Sequence changes in a nanobody modelled against a LysR family transcriptional regulator from Chloroflexota

A glutamate on a target helix, with arginines before and after it in the chain, was the most distinctive feature of the site studied here. It offered a negative charge in a largely positive neighborhood, beside a small greasy hollow. The target was a LysR family transcriptional regulator from Chloroflexota, possibly a single domain of it, and the binder was a nanobody. Structures and outcomes alike were computed, not measured: the effect of each swap was inferred from how favorably a structure prediction model rated the interface.

Target sequence: MNLSQLEVLDAIVRTGSLTEASYDVGLTQSAVSYSLSRLETELGVKLLERGRQGVSLTRIGEEVLQHARIVLKQMEIIRQRTAQERGLAVGKLRFGCVPSPPRTTAGLAARP
Starting binder sequence: EVQLLESGGGLVQPGGSLRLSCAASGRTVSVIIMGWFRQAPGKGREFVATINWGGTRTYYGDSVKGRFTISRDNSKNTAYLQMNSLRAEDTAVYYCAATGIFDGDYTDAEVYDYWGQGTQVTVSS

Predicted structure:
Amino acid sequence: MNLSQLEVLDAIVRTGSLTEASYDVGLTQSAVSYSLSRLETELGVKLLERGRQGVSLTRIGEEVLQHARIVLKQMEIIRQRTAQERGLAVGKLRFGCVPSPPRTTAGLAARP
Amino acid sequence: EVQLLESGGGLVQPGGSLRLSCAASGRTVSVIIMGWFRQAPGKGREFVATINWGGTRTYYGDSVKGRFTISRDNSKNTAYLQMNSLRAEDTAVYYCAATGIFDGDYTDAEVYDYWGQGTQVTVSS
């Protein structure tokens, strides 16, 4: 199980369309279908079911989606926090922090 | 399961505006598509509008295009129908509907699994 598979599942539900989901995640429709099939095989359950009016989530598919959305939200938080840290480090360099020379065995004596 | 509760109906003058709300509760993860239908006295149920969960795909019945706008707020599990430039022929009971069906014909009432009780909209002088 990987983040790409969870992203595909969320995109299908968010758009209501396999075609639109493929555009959202930057994959072909066949890659979207394959990703979902791989996730079902790995989890050992069906996430989708076909009924008279079309395709919908199974009961376990709804539960998997709820947890998938939590995982994806945490991934977004990691990205945001690391970006903030890069911004803070750059800001410190601009406001008077003088970086030490790269550390080498010879460079200890040169130190500023 | 899923319960849908409409509000915001009422009496309005021609040319006026109303905003309908439809709050979903229960297993709201099953609510992928939300839509509105209406039924005037003596007529069949007519498709009004539909919106996907992401809000990126909307579709409107021809009789309401340009006057009605559907939106949704997923943090509140609520869909809205903004009705502007109301006419006498807009008088109907308005029903909220929802489905978990992917790639369906969302203009077809049979695709929708969940229905509200309806709210009356009357456009009269």
């Amino acid at each position: 199980m990987n983040l790409s598979q969870l992203e595909v599942l969320d995109a299908i539900v968010r758009t209501g369309s396999l075609t639109e989901a493929s555009y959202d995640v930057g994959l072909t429709q066949s890659a979207v279908s394959y990703s979902l099939s791989r996730l079902e095989t790995e989890l050992g359950v069906k996430l989708l079911e076909r009924g008279r009016q079309g395709v919908s989530l199974t009961r376990i598919g709804e539960e998997v989606l709820q947890h998938a959305r939590i995982v994806l939200k945490q991934m977004e938080i990691i990205r945001q926090r690391t970006a903030q840290e890069r911004g803070l480090a750059v800001g410190k360099l601009r406001f008077g922090c003088v970086p030490s020379p790269p550390r080498t065995t010879a460079g200890l004596a040169a130190r500023p | 399961e899923v319960q849908l509760l409409e509000s915001g109906g009422g009496l309005v003058q021609p040319g006026g505006s109303l905003r309908l709300s439809c709050a979903a509760s229960g297993r709201t993860v099953s609510v992928i598509i939300m839509g509105w239908f209406r039924q005037a006295p003596g007529k069949g149920r007519e498709f009004v509008a539909t919106i996907n969960w992401g809000g990126t795909r909307t579709y409107y019945g021809d009789s309401v295009k340009g006057r009605f706008t559907i939106s949704r707020d997923n943090s509140k599990n609520t869909a809205y129908l903004q009705m502007n430039s109301l006419r006498a022929e807009d008088t109907a009971v308005y029903y909220c509907a929802a489905t978990g069906i992917f790639d369906g014909d969302y203009t077809d009432a049979e695709v929708y699994d969940y229905w509200g009780q309806g709210t009356q909209v009357t456009v009269s002088s």

Residues were numbered sequentially along each chain, not by an antibody scheme. The glutamate was target Glu62, and its arginine neighbors were Arg59 and Arg69. In the starting model, binder Arg27, in the first loop (CDR1), formed a salt bridge with Glu62, although it also lay close to the like-charged Arg59. Binder Phe102, in the third loop (CDR3), filled the hollow lined by target Ile12, Val13, Leu48, Val55 and Leu57. Binder Asn52 and Trp53, in the second loop (CDR2), lay against target Thr15 and Arg14. Each trial altered the current lead, and a variant replaced that lead only if it was predicted to be better.

The first trial made the swap Ile32→Ser in CDR1. Once this variant was considered, binding to the target was expected to decrease relative to the current lead, which was therefore retained. Ile32 had packed against target Val13, and Ser32 hardly reached it. The small, polar serine probably gave up greasy contact. Contacts from binder Glu1 and Arg27 to target Arg59, and from Trp53 to Arg69, were lost as well.

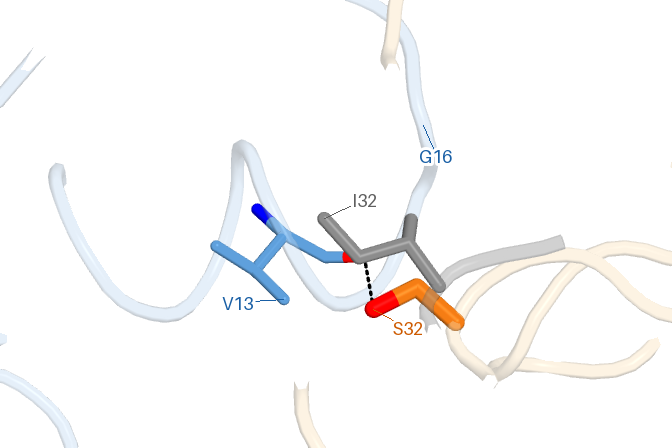
Binder Ile32→Ser, with the old side chain in gray, the new one in orange and target Val13 and Gly16 in blue. Only one of the repeated predictions is pictured each time, with dashes for its possible hydrogen bonds; some don't hold up in repeat predictions, and the text doesn't count them.

The next trial placed a long, charged side chain in CDR3, Gly100→Lys. The predicted effect of this swap on binding was neutral, and the lead was unchanged. Gly100 had only grazed target Val55, Ser56 and Leu57, whereas Lys100 packed against Ser56. Meanwhile the salt bridge between binder Glu1 and target Arg59 disappeared, so a modest gain may have been offset by a loss elsewhere.

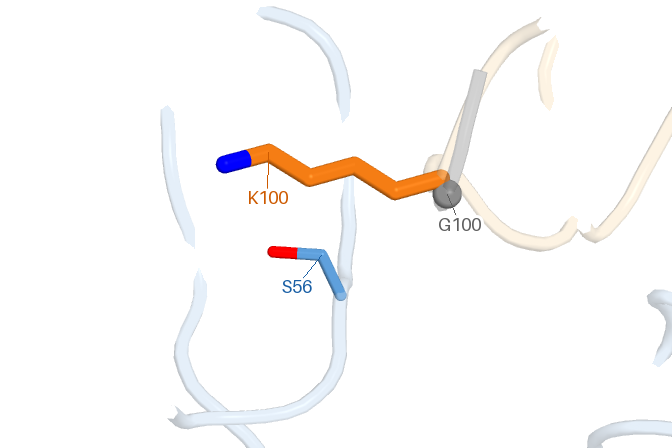
Binder Gly100→Lys, drawn with target Ser56.

Phe102→Ile was then tried at the hollow. The complex formed by the target and this variant was predicted to be tighter than with the current lead, and Ile102 was carried forward. Phe102 had touched seven target residues; Ile102 kept packing against Ile12, Gly16 and Val55, along with the backbone hydrogen bond to Val55. The contact list, being shorter, did not explain the gain. A smaller aliphatic side chain may simply have suited the hollow better than a bulky aromatic one.

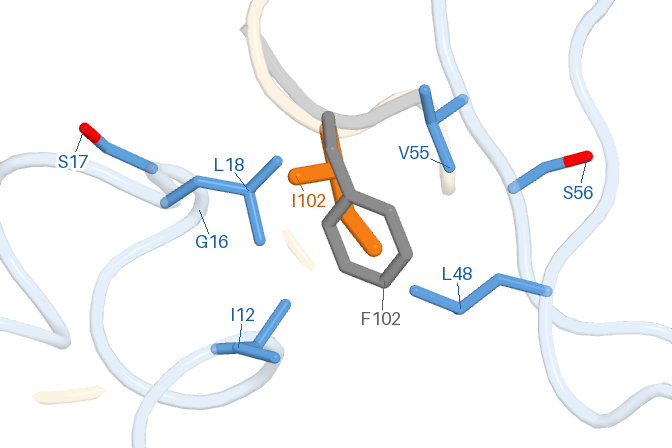
Binder Phe102→Ile, drawn with target residues including Ile12, Gly16, Leu48, Val55 and Ser56.

The neighboring position was changed next, Ile101→Ser. When this swap was modeled, the complex with the target was destabilized, and the lead stood. Ile101 had packed against target Gln53 and Gly54. Ser101 instead made a side-chain hydrogen bond to the backbone of Gln53, and binder Asp113 gained a salt bridge with target Arg52. These polar gains apparently did not make up for the lost hydrophobic packing.

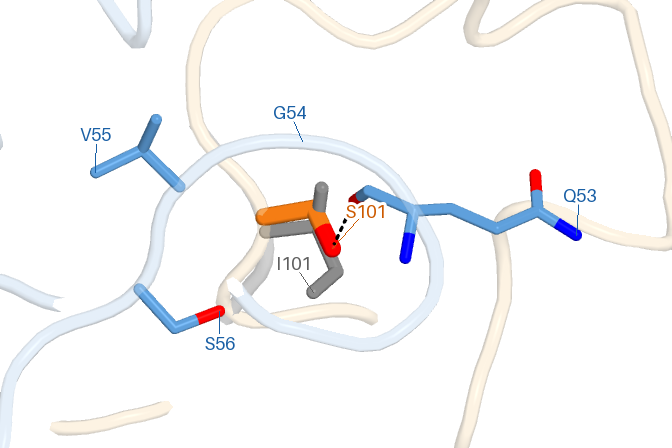
Binder Ile101→Ser, drawn with target Gln53, Gly54, Val55 and Ser56.

In CDR2, Trp53→Gln was tried. Once this variant was considered, binding was expected to increase relative to the current lead, and Gln53 was carried forward. Trp53 had packed on target Arg14 and Arg69. Gln53 still packed on Arg14 and kept the backbone hydrogen bond to it, but met Arg69 through a side-chain hydrogen bond. A polar partner for a charged arginine is a plausible reason for the gain, though several neighboring contacts also shifted.

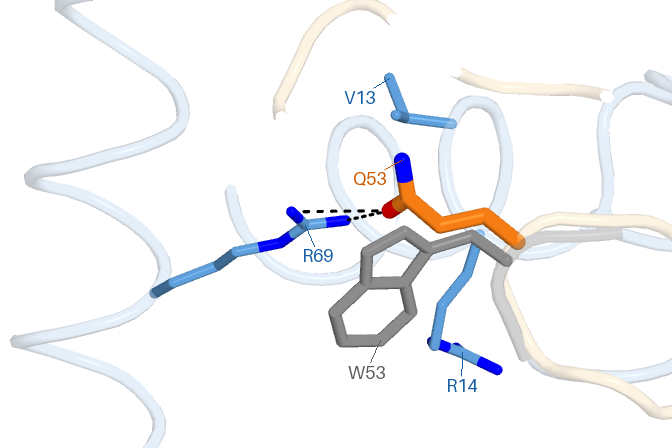
Binder Trp53→Gln, drawn with target Val13, Arg14 and Arg69.

The following trial put the aromatic ring back in the hollow, Ile102→Phe, now beside Gln53. The predicted effect on binding was negative, and Ile102 stayed in the lead. Phe102 regained packing on target Val13, Gly16 and Ser56, and the backbone hydrogen bond to Val55 was kept. More contacts again failed to bring a better prediction, in keeping with the idea that the ring was too bulky for the hollow.

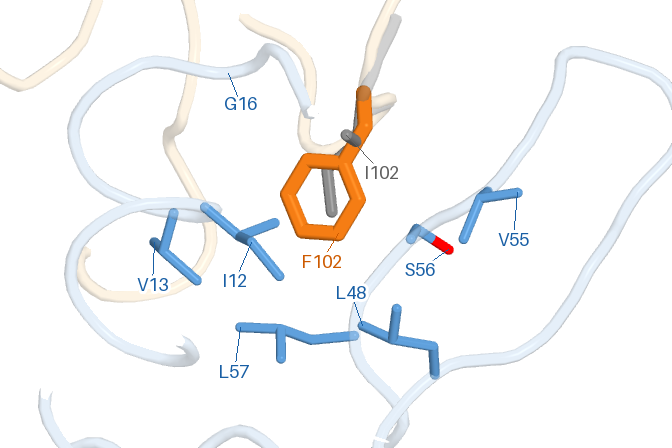
Binder Ile102→Phe, drawn with target residues including Ile12, Val13, Leu48 and Val55.

Asp113→Lys reversed a charge near the end of CDR3. The complex formed with this variant was predicted to be no different from that of the current lead, which was kept. Neither Asp113 nor Lys113 held a steady contact with the target, so there was little for the change of charge to act on.

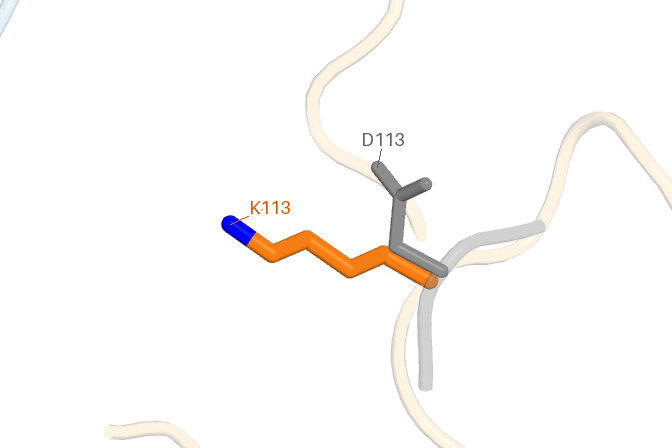
Binder Asp113→Lys, with no target residue close enough to be drawn.

Another charge reversal followed in CDR3, Asp103→Arg. When this swap was modeled, the complex was strongly destabilized, and the lead was unchanged. Asp103 had joined target Gly16 backbone to backbone, packed on Ser17 and used its side chain to hydrogen-bond the backbone of Leu18. Arg103 only brushed Gly16 and Gln53. The larger, oppositely charged side chain probably could not replace the compact aspartate in this network.

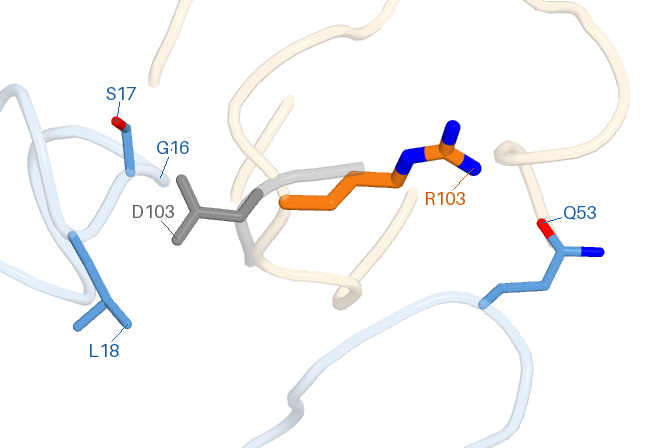
Binder Asp103→Arg, drawn with target Gly16, Ser17, Leu18 and Gln53.

Arg27→Pro tested the residue facing the target's distinctive glutamate. Once this variant was considered, binding was expected to decrease relative to the current lead, so Arg27 remained. Arg27 had formed a salt bridge with Glu62 and packed on Arg59, while Pro27 made no steady contact. Loss of the positive charge opposite Glu62 is the likeliest reason, and it appears to have outweighed any relief from the nearby Arg59.

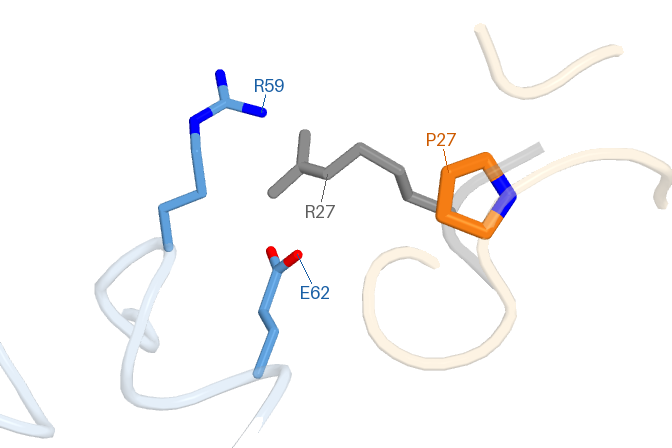
Binder Arg27→Pro, drawn with target Arg59 and Glu62.

Two swaps were then made together, Ile33→His/Gly100→Lys. Their combined predicted effect on binding was positive, and both were carried forward. Residue 33, in CDR1, made no steady contact before or after. Lys100 now formed a salt bridge with target Glu62, Ser30 gained a hydrogen bond to the same residue, and Ile32 packed on Gly16. Opposite charges may account for part of the gain, but His33 was never tried alone, and Lys100 alone had been neutral in an earlier lead.

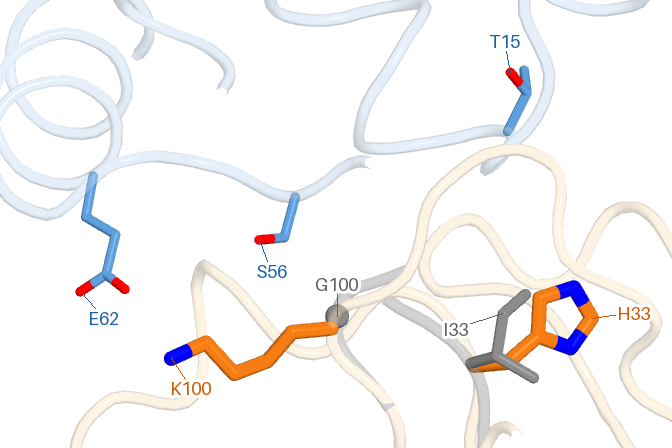
Binder Ile33→His/Gly100→Lys, drawn with target Thr15, Ser56 and Glu62.

Asp113→Lys was repeated in the new lead. The complex formed with this variant was predicted to be no different from that of the current lead, which stayed in place. Asp113 had only skimmed target Gln53, and Lys113 made no steady contact. Ile102 lost its packing on Leu48, without a visible penalty.

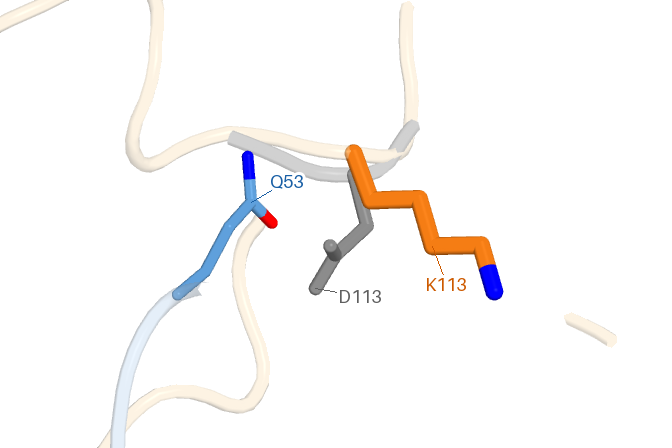
Binder Asp113→Lys in the later lead, drawn with target Gln53.

The same swap was next paired with a neighbor, Glu110→Tyr/Asp113→Lys. When the pair was modeled, the complex was unaffected, and neither swap was adopted. Residue 110 bonded to target Gln53 through its own backbone, and that bond survived the change of side chain, which may be why tyrosine was tolerated. Lys113 grazed Gln53 much as Asp113 had.

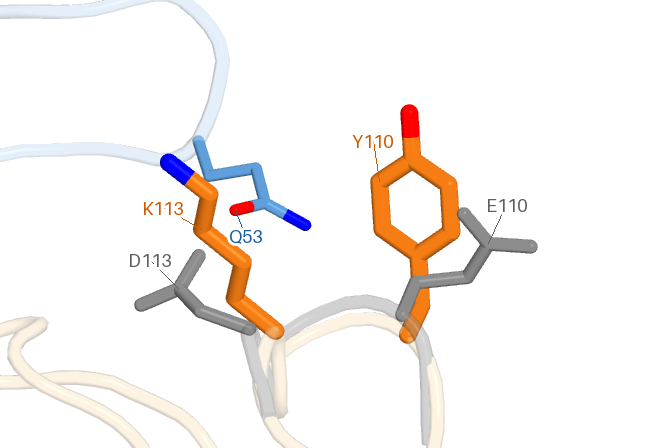
Binder Glu110→Tyr/Asp113→Lys, drawn with target Gln53.

Ile101→Val/Asp113→Lys came next. Once this variant was considered, binding was expected to stay level with the current lead, which was retained. Val101 kept its packing on target Gln53 but lost Gly54. Valine, still greasy though slightly smaller, probably preserved most of what Ile101 supplied.

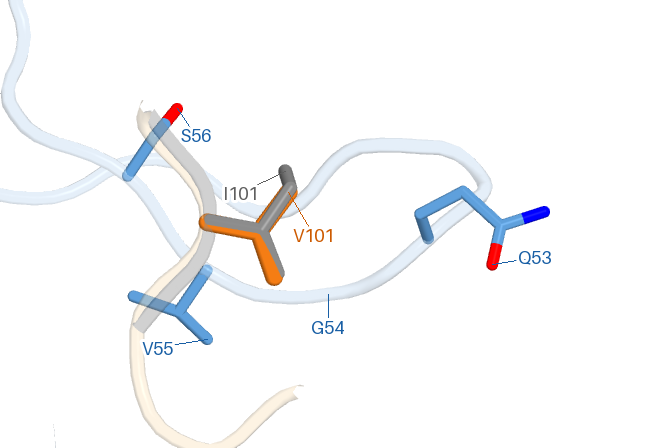
Binder Ile101→Val from the paired variant, drawn with target Gln53, Gly54, Val55 and Ser56.

In CDR2, Asn52→His was tried. The predicted effect of this swap on binding was strongly negative, and Asn52 was kept. Its side chain had hydrogen-bonded the backbone of target Thr15 and packed on that residue. His52 retained the packing alone, so the lost hydrogen bond is the probable cause.

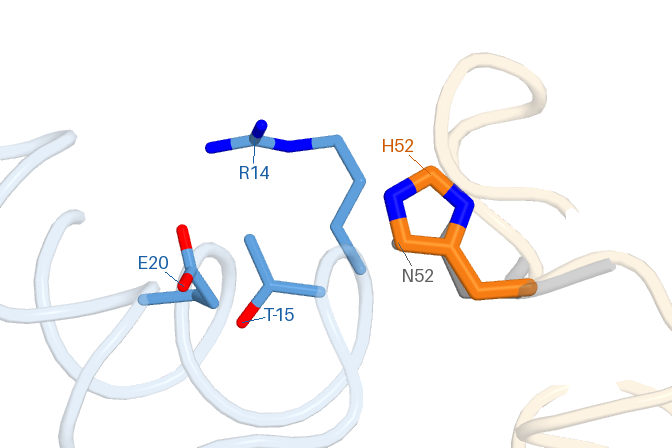
Binder Asn52→His, drawn with target Arg14, Thr15 and Glu20.

Ile101→Val/Glu110→Tyr combined two swaps already seen in other pairs. The complex formed with this variant was predicted to be no different from that of the current lead, which was unchanged. Val101 again packed on target Gln53 without Gly54, and the backbone bond from residue 110 to Gln53 persisted.

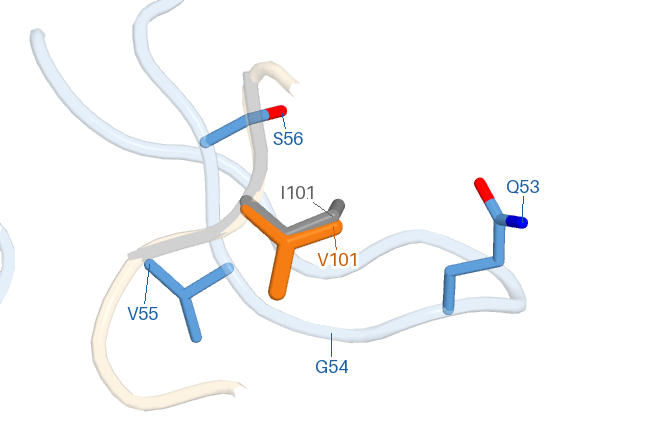
Binder Ile101→Val from this pair, drawn with target Gln53, Gly54, Val55 and Ser56.

Glu110→Tyr was then modeled by itself. The complex with the target was predicted to be unaffected, and Glu110 stayed. The backbone bond to target Gln53 held, as before. The salt bridge between Lys100 and Glu62 vanished from this model at no apparent cost, a caution against giving that contact too much weight.

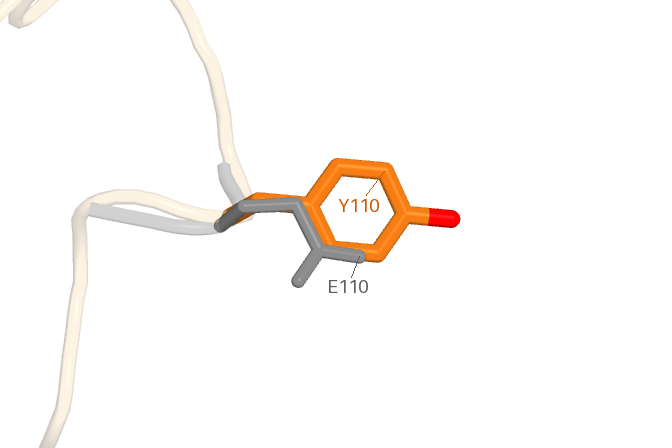
Binder Glu110→Tyr, with no target residue close enough to be drawn.

Ile101→Val was likewise tried alone. Once this variant was considered, binding was expected to stay level with the current lead, and Ile101 remained. Val101 kept Gln53 and lost Gly54, while Ile102 gave up Leu48. The similar greasy character of the two side chains fits the neutral result.

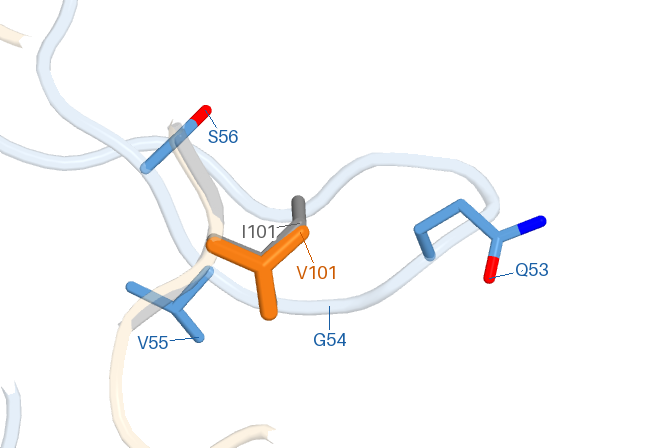
Binder Ile101→Val as a single swap, drawn with target Gln53, Gly54, Val55 and Ser56.

The overall best design was therefore the lead carrying Trp53→Gln, Phe102→Ile and the pair Ile33→His/Gly100→Lys. It was predicted to bind far better than the starting nanobody, with a confidently modelled interface; whether it binds in reality is unknown.

Final binder sequence: EVQLLESGGGLVQPGGSLRLSCAASGRTVSVIHMGWFRQAPGKGREFVATINQGGTRTYYGDSVKGRFTISRDNSKNTAYLQMNSLRAEDTAVYYCAATKIIDGDYTDAEVYDYWGQGTQVTVSS

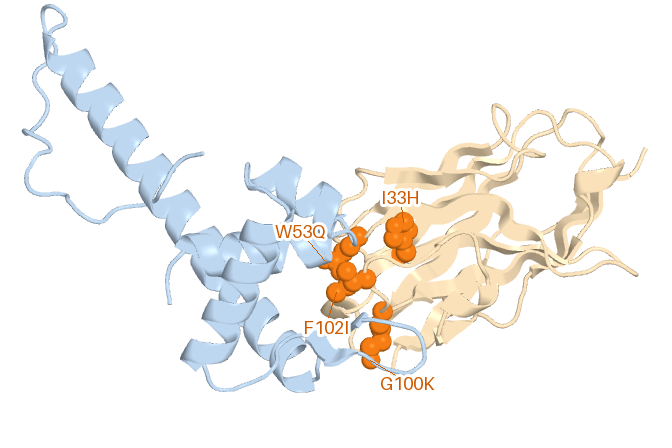
The whole final complex, with the target in pale blue, the binder in pale orange and the side chains that differ from the start as orange spheres.

Taken together, the predictions favored a binder that met this target with a few well-matched side chains. At position 102, the hollow called for a mid-sized aliphatic residue; isoleucine was preferred to phenylalanine in both leads where they were compared. Position 101 wanted a greasy side chain, with valine as acceptable as isoleucine and serine worse, and position 32 likewise favored isoleucine over serine. Two positions called for compact polar groups that reach the target's backbone: Asn52 at Thr15, and Asp103 at Gly16 and Leu18. Their replacements, histidine and arginine, brought the largest predicted losses. At position 53, glutamine suited the target's arginines better than tryptophan did. Opposite Glu62, a positive charge at position 27 was favored over proline, while the value of Lys100 remained uncertain, because it helped only alongside His33. Positions 110 and 113 tolerated the changes tried and offered little leverage. The predictions advised against bulk in the hollow, polar substitutes for its greasy neighbors, and any swap that breaks the hydrogen bonds to the target's backbone around Thr15 to Leu18.